Client: The target is bacterial single-stranded DNA-binding protein, with this sequence: MYQKIIIVGNLGRDPEMRYMPDGTAVTNFSVATNRRWTDGATGEPRDETTWFRVTVWRKQAEAANQYLSKGSKVLVEGRIKPDPNTGSPKLFTRQDGTVGASYEITADVVRFLSTREEAGYAASSGGGEYSEAAPAQEEDEIPF

The starting binder is: GEYYEYDLSEEYDRMYEALFEKLDENFDDLYYSVRAEFDRQNAGRQLSEDERQDQFEDAFEDAFYDRFYDFEYEWRRNQ

The two are predicted to dock like this:
């Protein structure tokens, strides 16, 4: 039996980390992914946004909390965590009455794809400074 | 990311934030409850340390999700 999901997207807010009493870290954040195409029948541009809530544990949780912030681009590999009561994504009703869905992922791998400038702090957007992004050795602790 | 993407997730994130704030007082209690049940149910199983921890984390997420359901129901009733 096997399940894998891989996403690339941007964080909607800063991550939130907590420690268990045994010292194990857990970090949560939301990721937006986009799909764009042209409708073959109408010729109109189409845009889909899918939101995922990602849970990261242990050493990767600490790294995610340290290196990710609102707007950061991330690659996440993991498994879908369904609503345990239904086996389906969590549905919720927004204040305007529309229905939203949250796809939950428990991460196996988190890969940091942003420079600091892409995380929304840049005074100018000319080229990233990758040397201030996560070091290559941290990628060894967060597998591809 | 596009700016409007953040707006689409805002209400769900607010509910999650409120749940985390509510759990600050009870987070350790949830951990100990899940730990005790999990360890009892799995005491005789042949699991590596990583497998045992992964399965505990899954059980904690299930328990957290049940709390989130109860909280979301009350949250919406009080808005």

Consultant: Every judgment of binding here comes from a prediction, so structures and outcomes alike are computed rather than measured.

Client: The first round is Tyr4Leu, at a binder loop residue that hydrogen-bonds to target Asp47. What is your verdict: a help, a hindrance, or neither for binding?

Consultant: Neither, really, by prediction. The leucine makes no lasting contact, which suggests the hydrogen bond contributes little. The starting binder remains the best design so far.

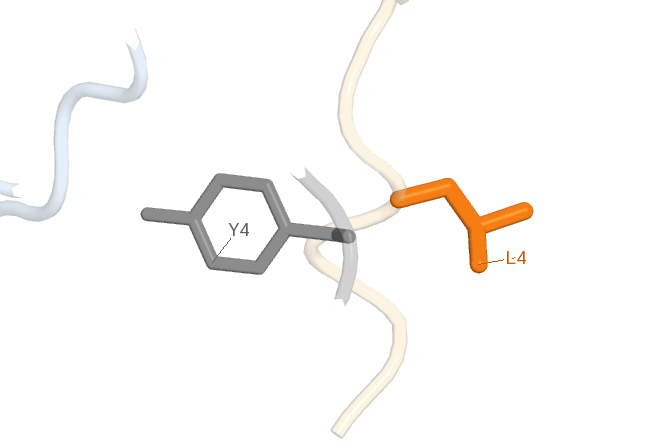
Tyr4Leu, with the old binder laid onto the new pose, the old side chain gray and the new one orange; target residues, otherwise blue, are too distant to appear. Here and below, any dashes link polar atoms that lie close in one sampled model; a bond that most other predictions lack is treated as absent in the text.

Client: Next is Glu5Tyr + Asp24Glu + Gln53Tyr + Tyr65Val. Glu5 touches target Asn34 and Thr49, Asp24 pairs with target Arg18, Gln53 rests against target Arg58, and Tyr65 meets target Lys90 and Glu104. Do these edits improve complementarity?

Consultant: No, predicted binding worsens greatly, and they are dropped. The variant has no reliable placement on the target, so no single edit can be blamed.

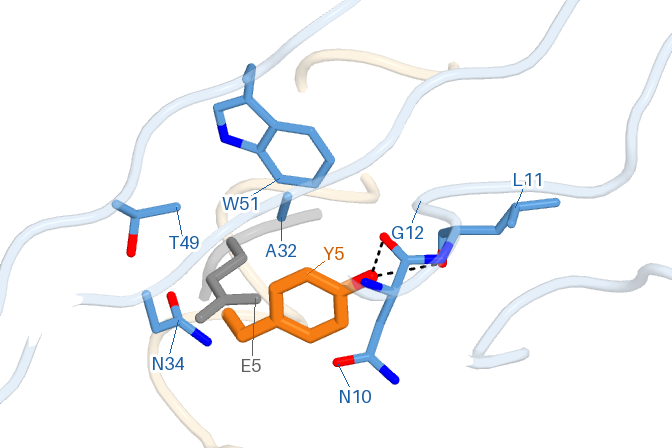
Glu5Tyr, with target residues including Asn34, Thr49 and Trp51.

Client: In Glu10Pro + Gln53His, the glutamate has no steady partner, while the glutamine lies against target Arg58. Is this variant worse at binding than the best design so far?

Consultant: Yes, it is predicted to be worse, and its docking is uncertain. Proline may disturb the binder's first helix, but the histidine could also be responsible.

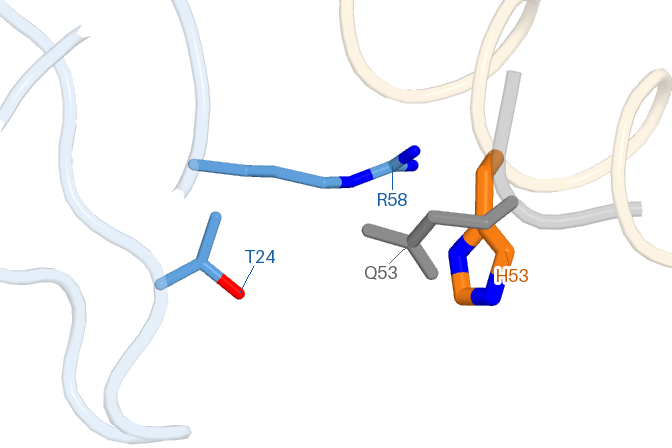
Gln53His beside target Thr24 and Arg58.

Client: Consider Glu11Arg + Asp13Glu + Asp50Glu + Phe60Leu. Glu11 contacts target Arg94 and Gln95, Asp13 meets target Arg13, Asp50 grazes target Arg58, and Phe60 sits against target Met20 and Trp57. Help, hindrance, or neither?

Consultant: A large predicted hindrance, with no dependable bound structure. The charge reversal or the loss of aromatic packing might matter, though neither is tested alone.

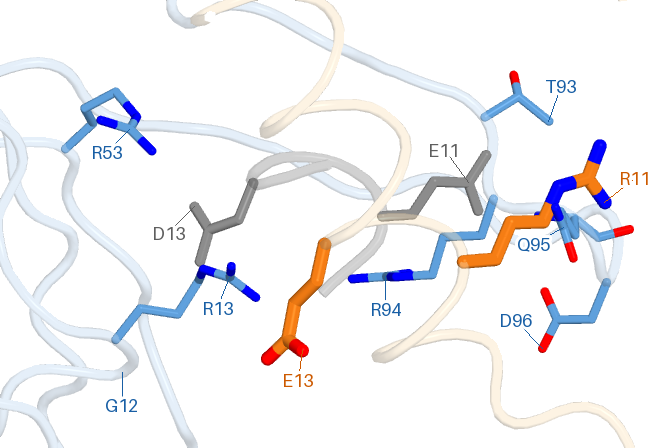
Asp13Glu + Glu11Arg, laid onto the earlier pose, near target Arg13, Arg94 and Gln95.

Client: Tyr16Glu + Phe20Tyr changes the first helix, where Tyr16 leans on target Arg53 and Phe20 on target Glu16, Arg18 and Asn28. Does it improve complementarity?

Consultant: Yes, predicted binding improves, and both edits enter the best design so far. Binder Glu16 forms salt bridges with target Arg13 and Arg53, while Tyr20 gains a backbone hydrogen bond with target Arg18. An acid plausibly suits those two positive side chains, but the credit belongs to the pair of edits.

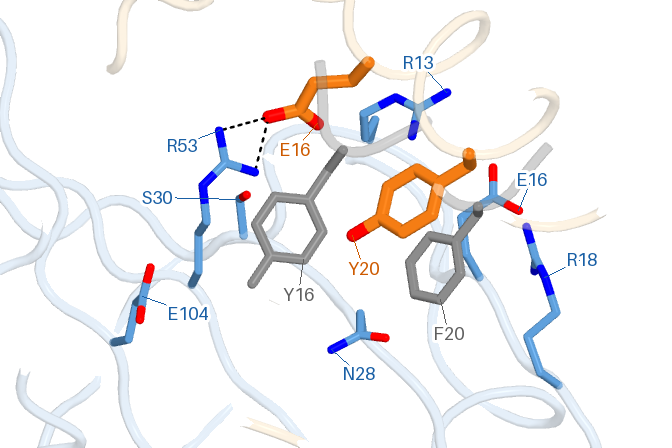
Phe20Tyr + Tyr16Glu among target Arg13, Glu16, Arg18, Asn28 and Arg53.

Client: In the binder's second helix, Glu61 lies against target Thr55, Trp57 and Thr106, hydrogen-bonding to the latter two. Is the Glu61Lys variant worse at binding?

Consultant: Yes, far worse in the prediction, with no convincing pose. Lysine's charged amine cannot accept hydrogen bonds as a carboxylate does, which is a likely reason.

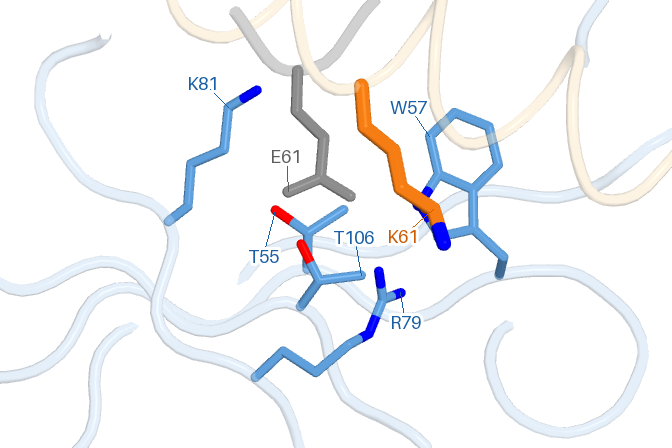
Glu61Lys with target Thr55, Trp57, Arg79, Lys81 and Thr106.

Client: Take Glu5Leu + Leu8Tyr + Tyr31Gly + Gln53Met. Glu5 bonds to target Asn34 and Arg36, Leu8 touches target Gly12 and Trp51, Tyr31 covers target Met20, Pro21 and Asp22, and Gln53 meets target Arg58. What is your verdict?

Consultant: A major hindrance to predicted binding, leaving the placement unresolved. Glycine removes an aromatic ring and tends to loosen helices, so it is one suspect among the four.

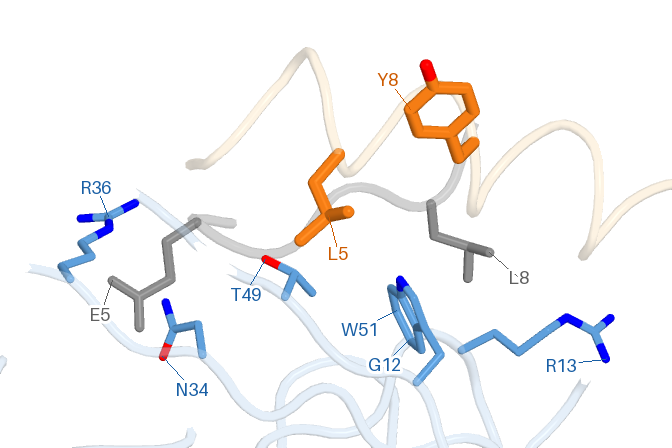
Glu5Leu + Leu8Tyr, laid onto the earlier pose, near target Gly12, Asn34, Arg36 and Trp51.

Client: Glu61Pro replaces the glutamate that hydrogen-bonds to target Trp57 and Thr106. Does it improve the fit?

Consultant: No, modelled binding worsens sharply, and no trustworthy complex emerges. Proline cannot supply those bonds and may also bend the helix.

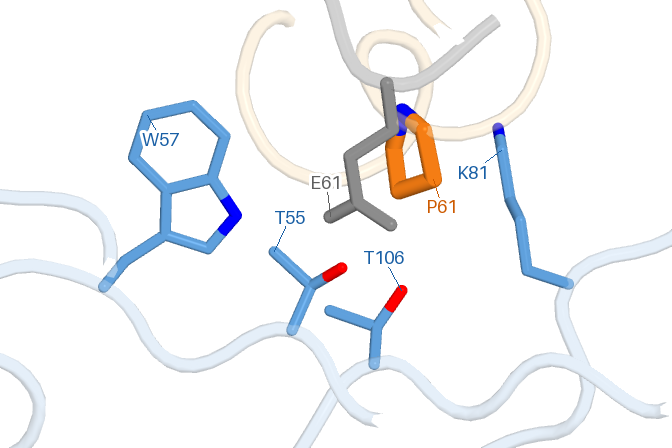
Glu61Pro, laid onto the earlier pose, with target Thr55, Trp57, Lys81 and Thr106.

Client: Asp24Glu + Glu61Lys alters the acid paired with target Arg18 and the one bonded to target Trp57 and Thr106. Is this variant worse?

Consultant: Yes, it is computed to be far worse, with no settled pose. Glu61Lys does similar damage alone, so this says little about Asp24Glu.

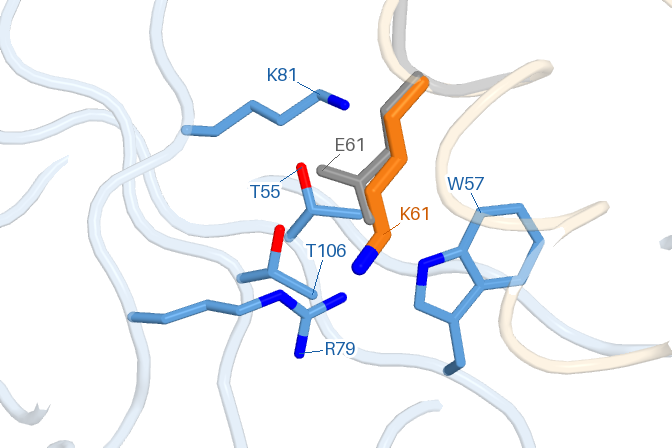
Glu61Lys near target residues including Trp57, Lys81 and Thr106.

Client: Binder Glu57 rests on target Trp57 and forms a salt bridge with target Arg58. Is Glu57Leu a help, a hindrance, or neither?

Consultant: A predicted hindrance, so it is not kept. Leucine touches target Met20, Thr24, Trp57 and Arg58, but the salt bridge disappears, as do those from binder Glu5 to target Arg36 and binder Glu16 to target Arg13. In this background, the extra packing apparently fails to cover the losses.

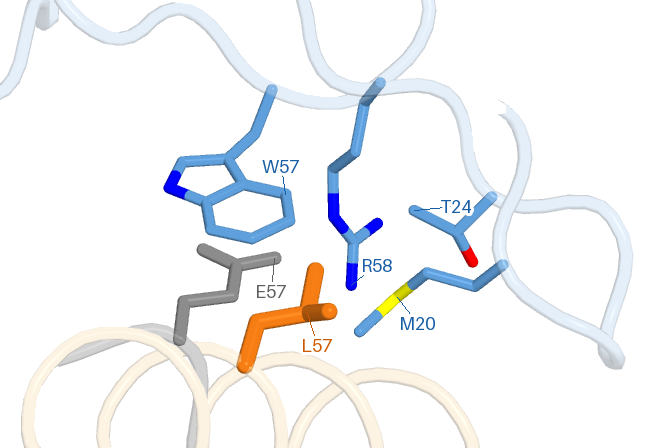
Glu57Leu among target Met20, Thr24, Trp57 and Arg58.

Client: Tyr12, in the binder's first helix, has no stable target contact at this stage. Does Tyr12Gln improve complementarity?

Consultant: Yes, predicted binding improves greatly, making this the best design so far. The glutamine only brushes target Arg53, so its own contacts do not explain the gain. Elsewhere, binder Tyr6 reaches target Gly71 and binder Tyr73 reaches target Thr93, although binder Glu16 loses its bridge to target Arg13. Removing a bulky ring may let the binder settle differently.

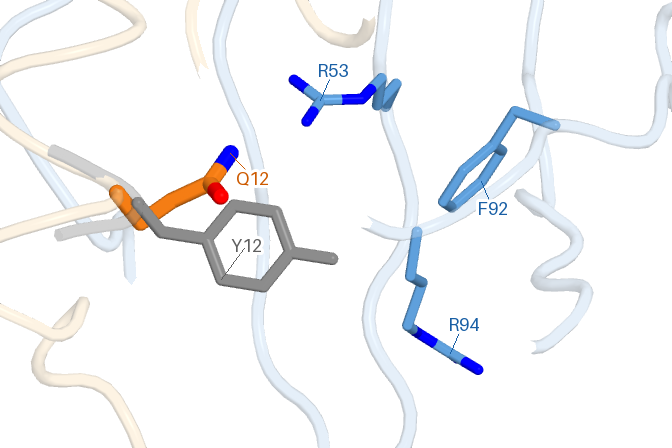
Tyr12Gln with target Arg53, Phe92 and Arg94.

Client: Binder Tyr69 lies against target Lys90, Phe92 and Ser102, and hydrogen-bonds to target Ser102 and Glu104. Is the Tyr69Gln variant worse than the best design so far?

Consultant: Yes, it is expected to bind worse. Glutamine merely skims target Lys90, probably lacking the reach and broad surface that let tyrosine pack and bond at once. Tyr69 stays.

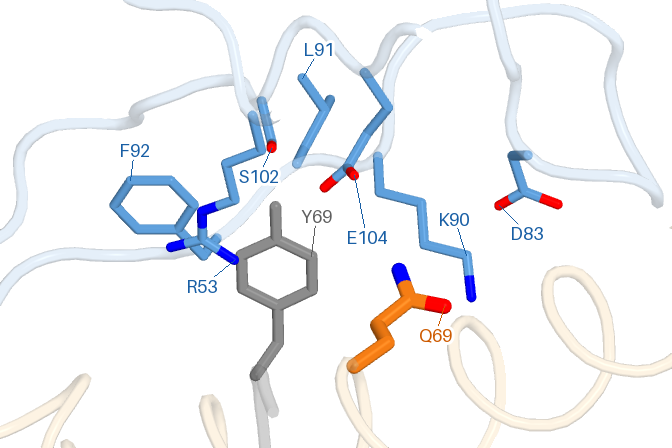
Tyr69Gln near target Lys90, Phe92, Ser102 and Glu104.

Client: Asp13Ser + Glu61Phe replaces one acid bridging to target Arg13 and another hydrogen-bonded to target Trp57 and Thr106. How do you judge it?

Consultant: A large hindrance, by prediction. Serine hydrogen-bonds to target Arg13, and phenylalanine contacts target Val26, Thr55 and Trp57 without the glutamate's bonds. The edits are not separated, but this fits the lysine and proline results: position 61 seems to need its carboxylate.

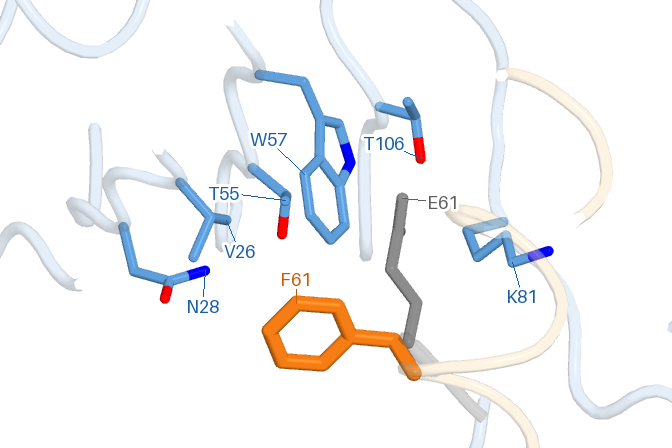
Glu61Phe near target Val26, Thr55, Trp57 and Thr106.

Client: Binder Asp28 sits against target Pro21. Does Asp28Asn improve complementarity?

Consultant: No, predicted binding is essentially unchanged, and the edit is left out. Asparagine keeps the same contact, suggesting that charge matters little here.

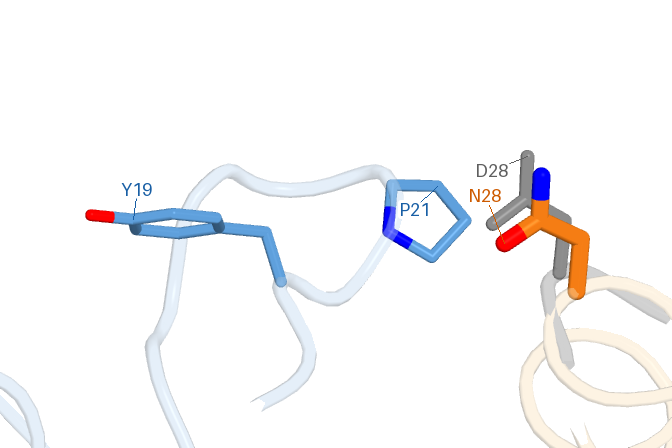
Asp28Asn beside target Tyr19 and Pro21.

Client: Now Glu17Asp + Gln53Glu + Glu57Met + Arg76Leu. Glu17 grazes target Arg13, Gln53 touches target Arg58, Glu57 engages target Trp57 and Arg58, and Arg76 meets target Gln95. Is this variant worse?

Consultant: Yes, far worse in the prediction, and the binder shifts. Asp17 bridges to target Arg13, Met57 contacts target Met20 and Trp57, and Leu76 meets target Phe92. However, Glu53 sits near target Asp22, which loses its salt bridge with binder Arg35. Repulsion between the acids may contribute.

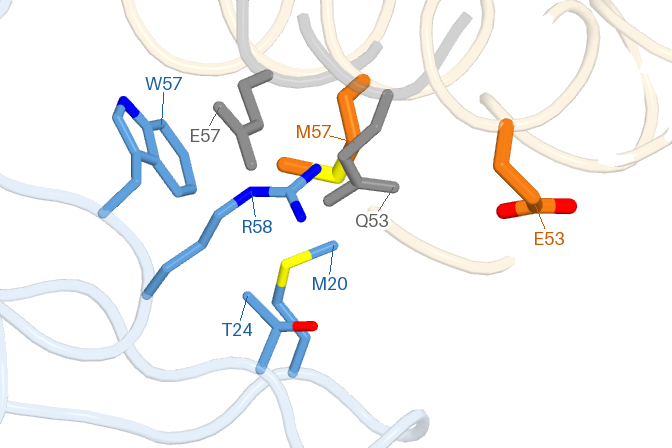
Glu57Met + Gln53Glu with target Met20, Thr24, Trp57 and Arg58.

Client: In Asp7Glu + Tyr65Trp, the aspartate pairs with target Lys70, while the tyrosine touches target Arg53 and Glu104 and hydrogen-bonds to target Thr55. Help, hindrance, or neither?

Consultant: Neither, really, as modelled, so the pair is not adopted. Tryptophan spreads across target Asn28, Arg53, Lys90 and Glu104 without that hydrogen bond, while Glu7 gives up the salt bridge and just brushes target Trp51. Gains and losses may cancel.

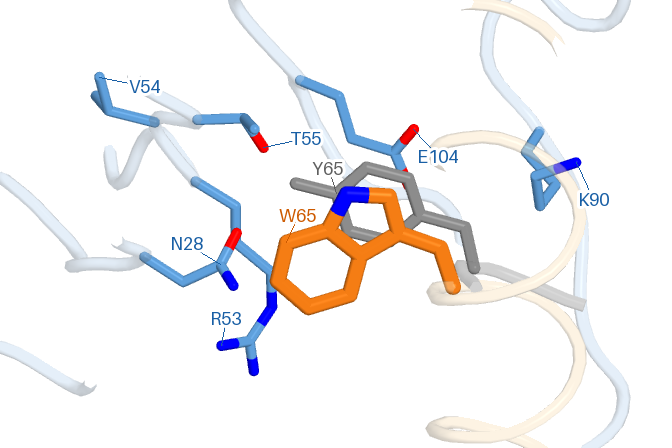
Tyr65Trp near target Asn28, Arg53, Lys90 and Glu104.

Client: What about Glu57Leu + Tyr65Trp + Glu72Gln + Arg76Leu? Glu57 engages target Trp57 and Arg58, Tyr65 contacts target Arg53, Thr55 and Glu104, Glu72 has no steady partner, and Arg76 touches target Gln95. Does the combination improve complementarity?

Consultant: Yes, predicted binding improves, and all four are kept. Leu57 nestles against target Met20, Thr24 and Trp57. Trp65 covers target Asn28, Arg53, Lys90 and Glu104, this time with a hydrogen bond to target Thr55. Gln72 bonds to the backbone of target Thr93, and Leu76 rests on target Arg94 and Gln95.

Broader contact along the second helix may explain it, but no edit earns individual credit. Glu57Leu alone is unfavorable in an earlier background, so its effect may depend on the surrounding sequence.

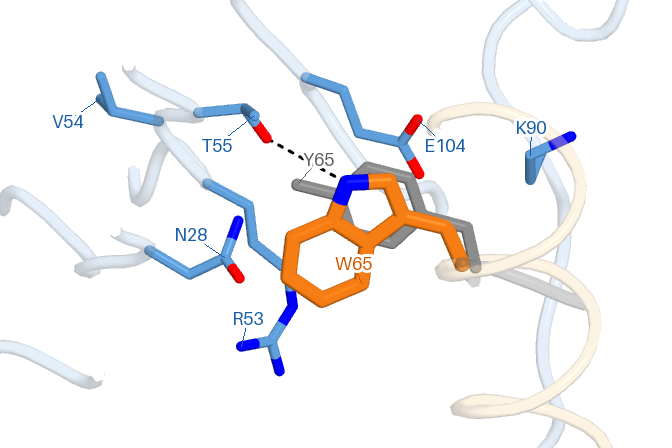
Tyr65Trp among target Asn28, Arg53, Thr55, Lys90 and Glu104.

Client: Which design is best overall?

Consultant: That one, predicted to bind far better than the start, with a confidently modelled interface. It carries Tyr12Gln + Tyr16Glu + Phe20Tyr + Glu57Leu + Tyr65Trp + Glu72Gln + Arg76Leu.

Its sequence is: GEYYEYDLSEEQDRMEEALYEKLDENFDDLYYSVRAEFDRQNAGRQLSEDERQDQFLDAFEDAFWDRFYDFQYEWLRNQ

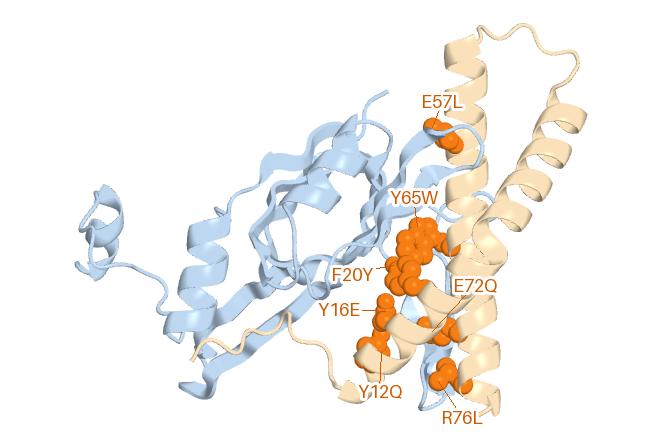
The whole final complex, with the target pale blue, the binder pale orange and side chains that differ from the start as orange spheres.

Client: What does this target want from a binder?

Consultant: The predictions most clearly favor glutamate at binder position 61, hydrogen-bonded to target Trp57 and Thr106, tyrosine at 69 against target Phe92 and Ser102, and glutamine over tyrosine at 12. Single edits support each of these.

The favored model also places binder acids at 13, 16, 24, 54 and 58 opposite target Arg13, Arg53, Arg18, Arg58 and Lys81, respectively, and gathers binder Phe27, Tyr31 and Phe60 around target Met20. Binder Glu16 and Tyr20 are supported as a pair, and Leu57, Trp65, Gln72 and Leu76 only as a set.

Binder positions 4 and 28 tolerate the edits tried. The predictions argue against replacing Glu61, shrinking Tyr69, or trading the salt bridge at 57 for leucine with no other change. More tentatively, they discourage proline or glycine within the helices, and an acid at binder position 53, near target Asp22.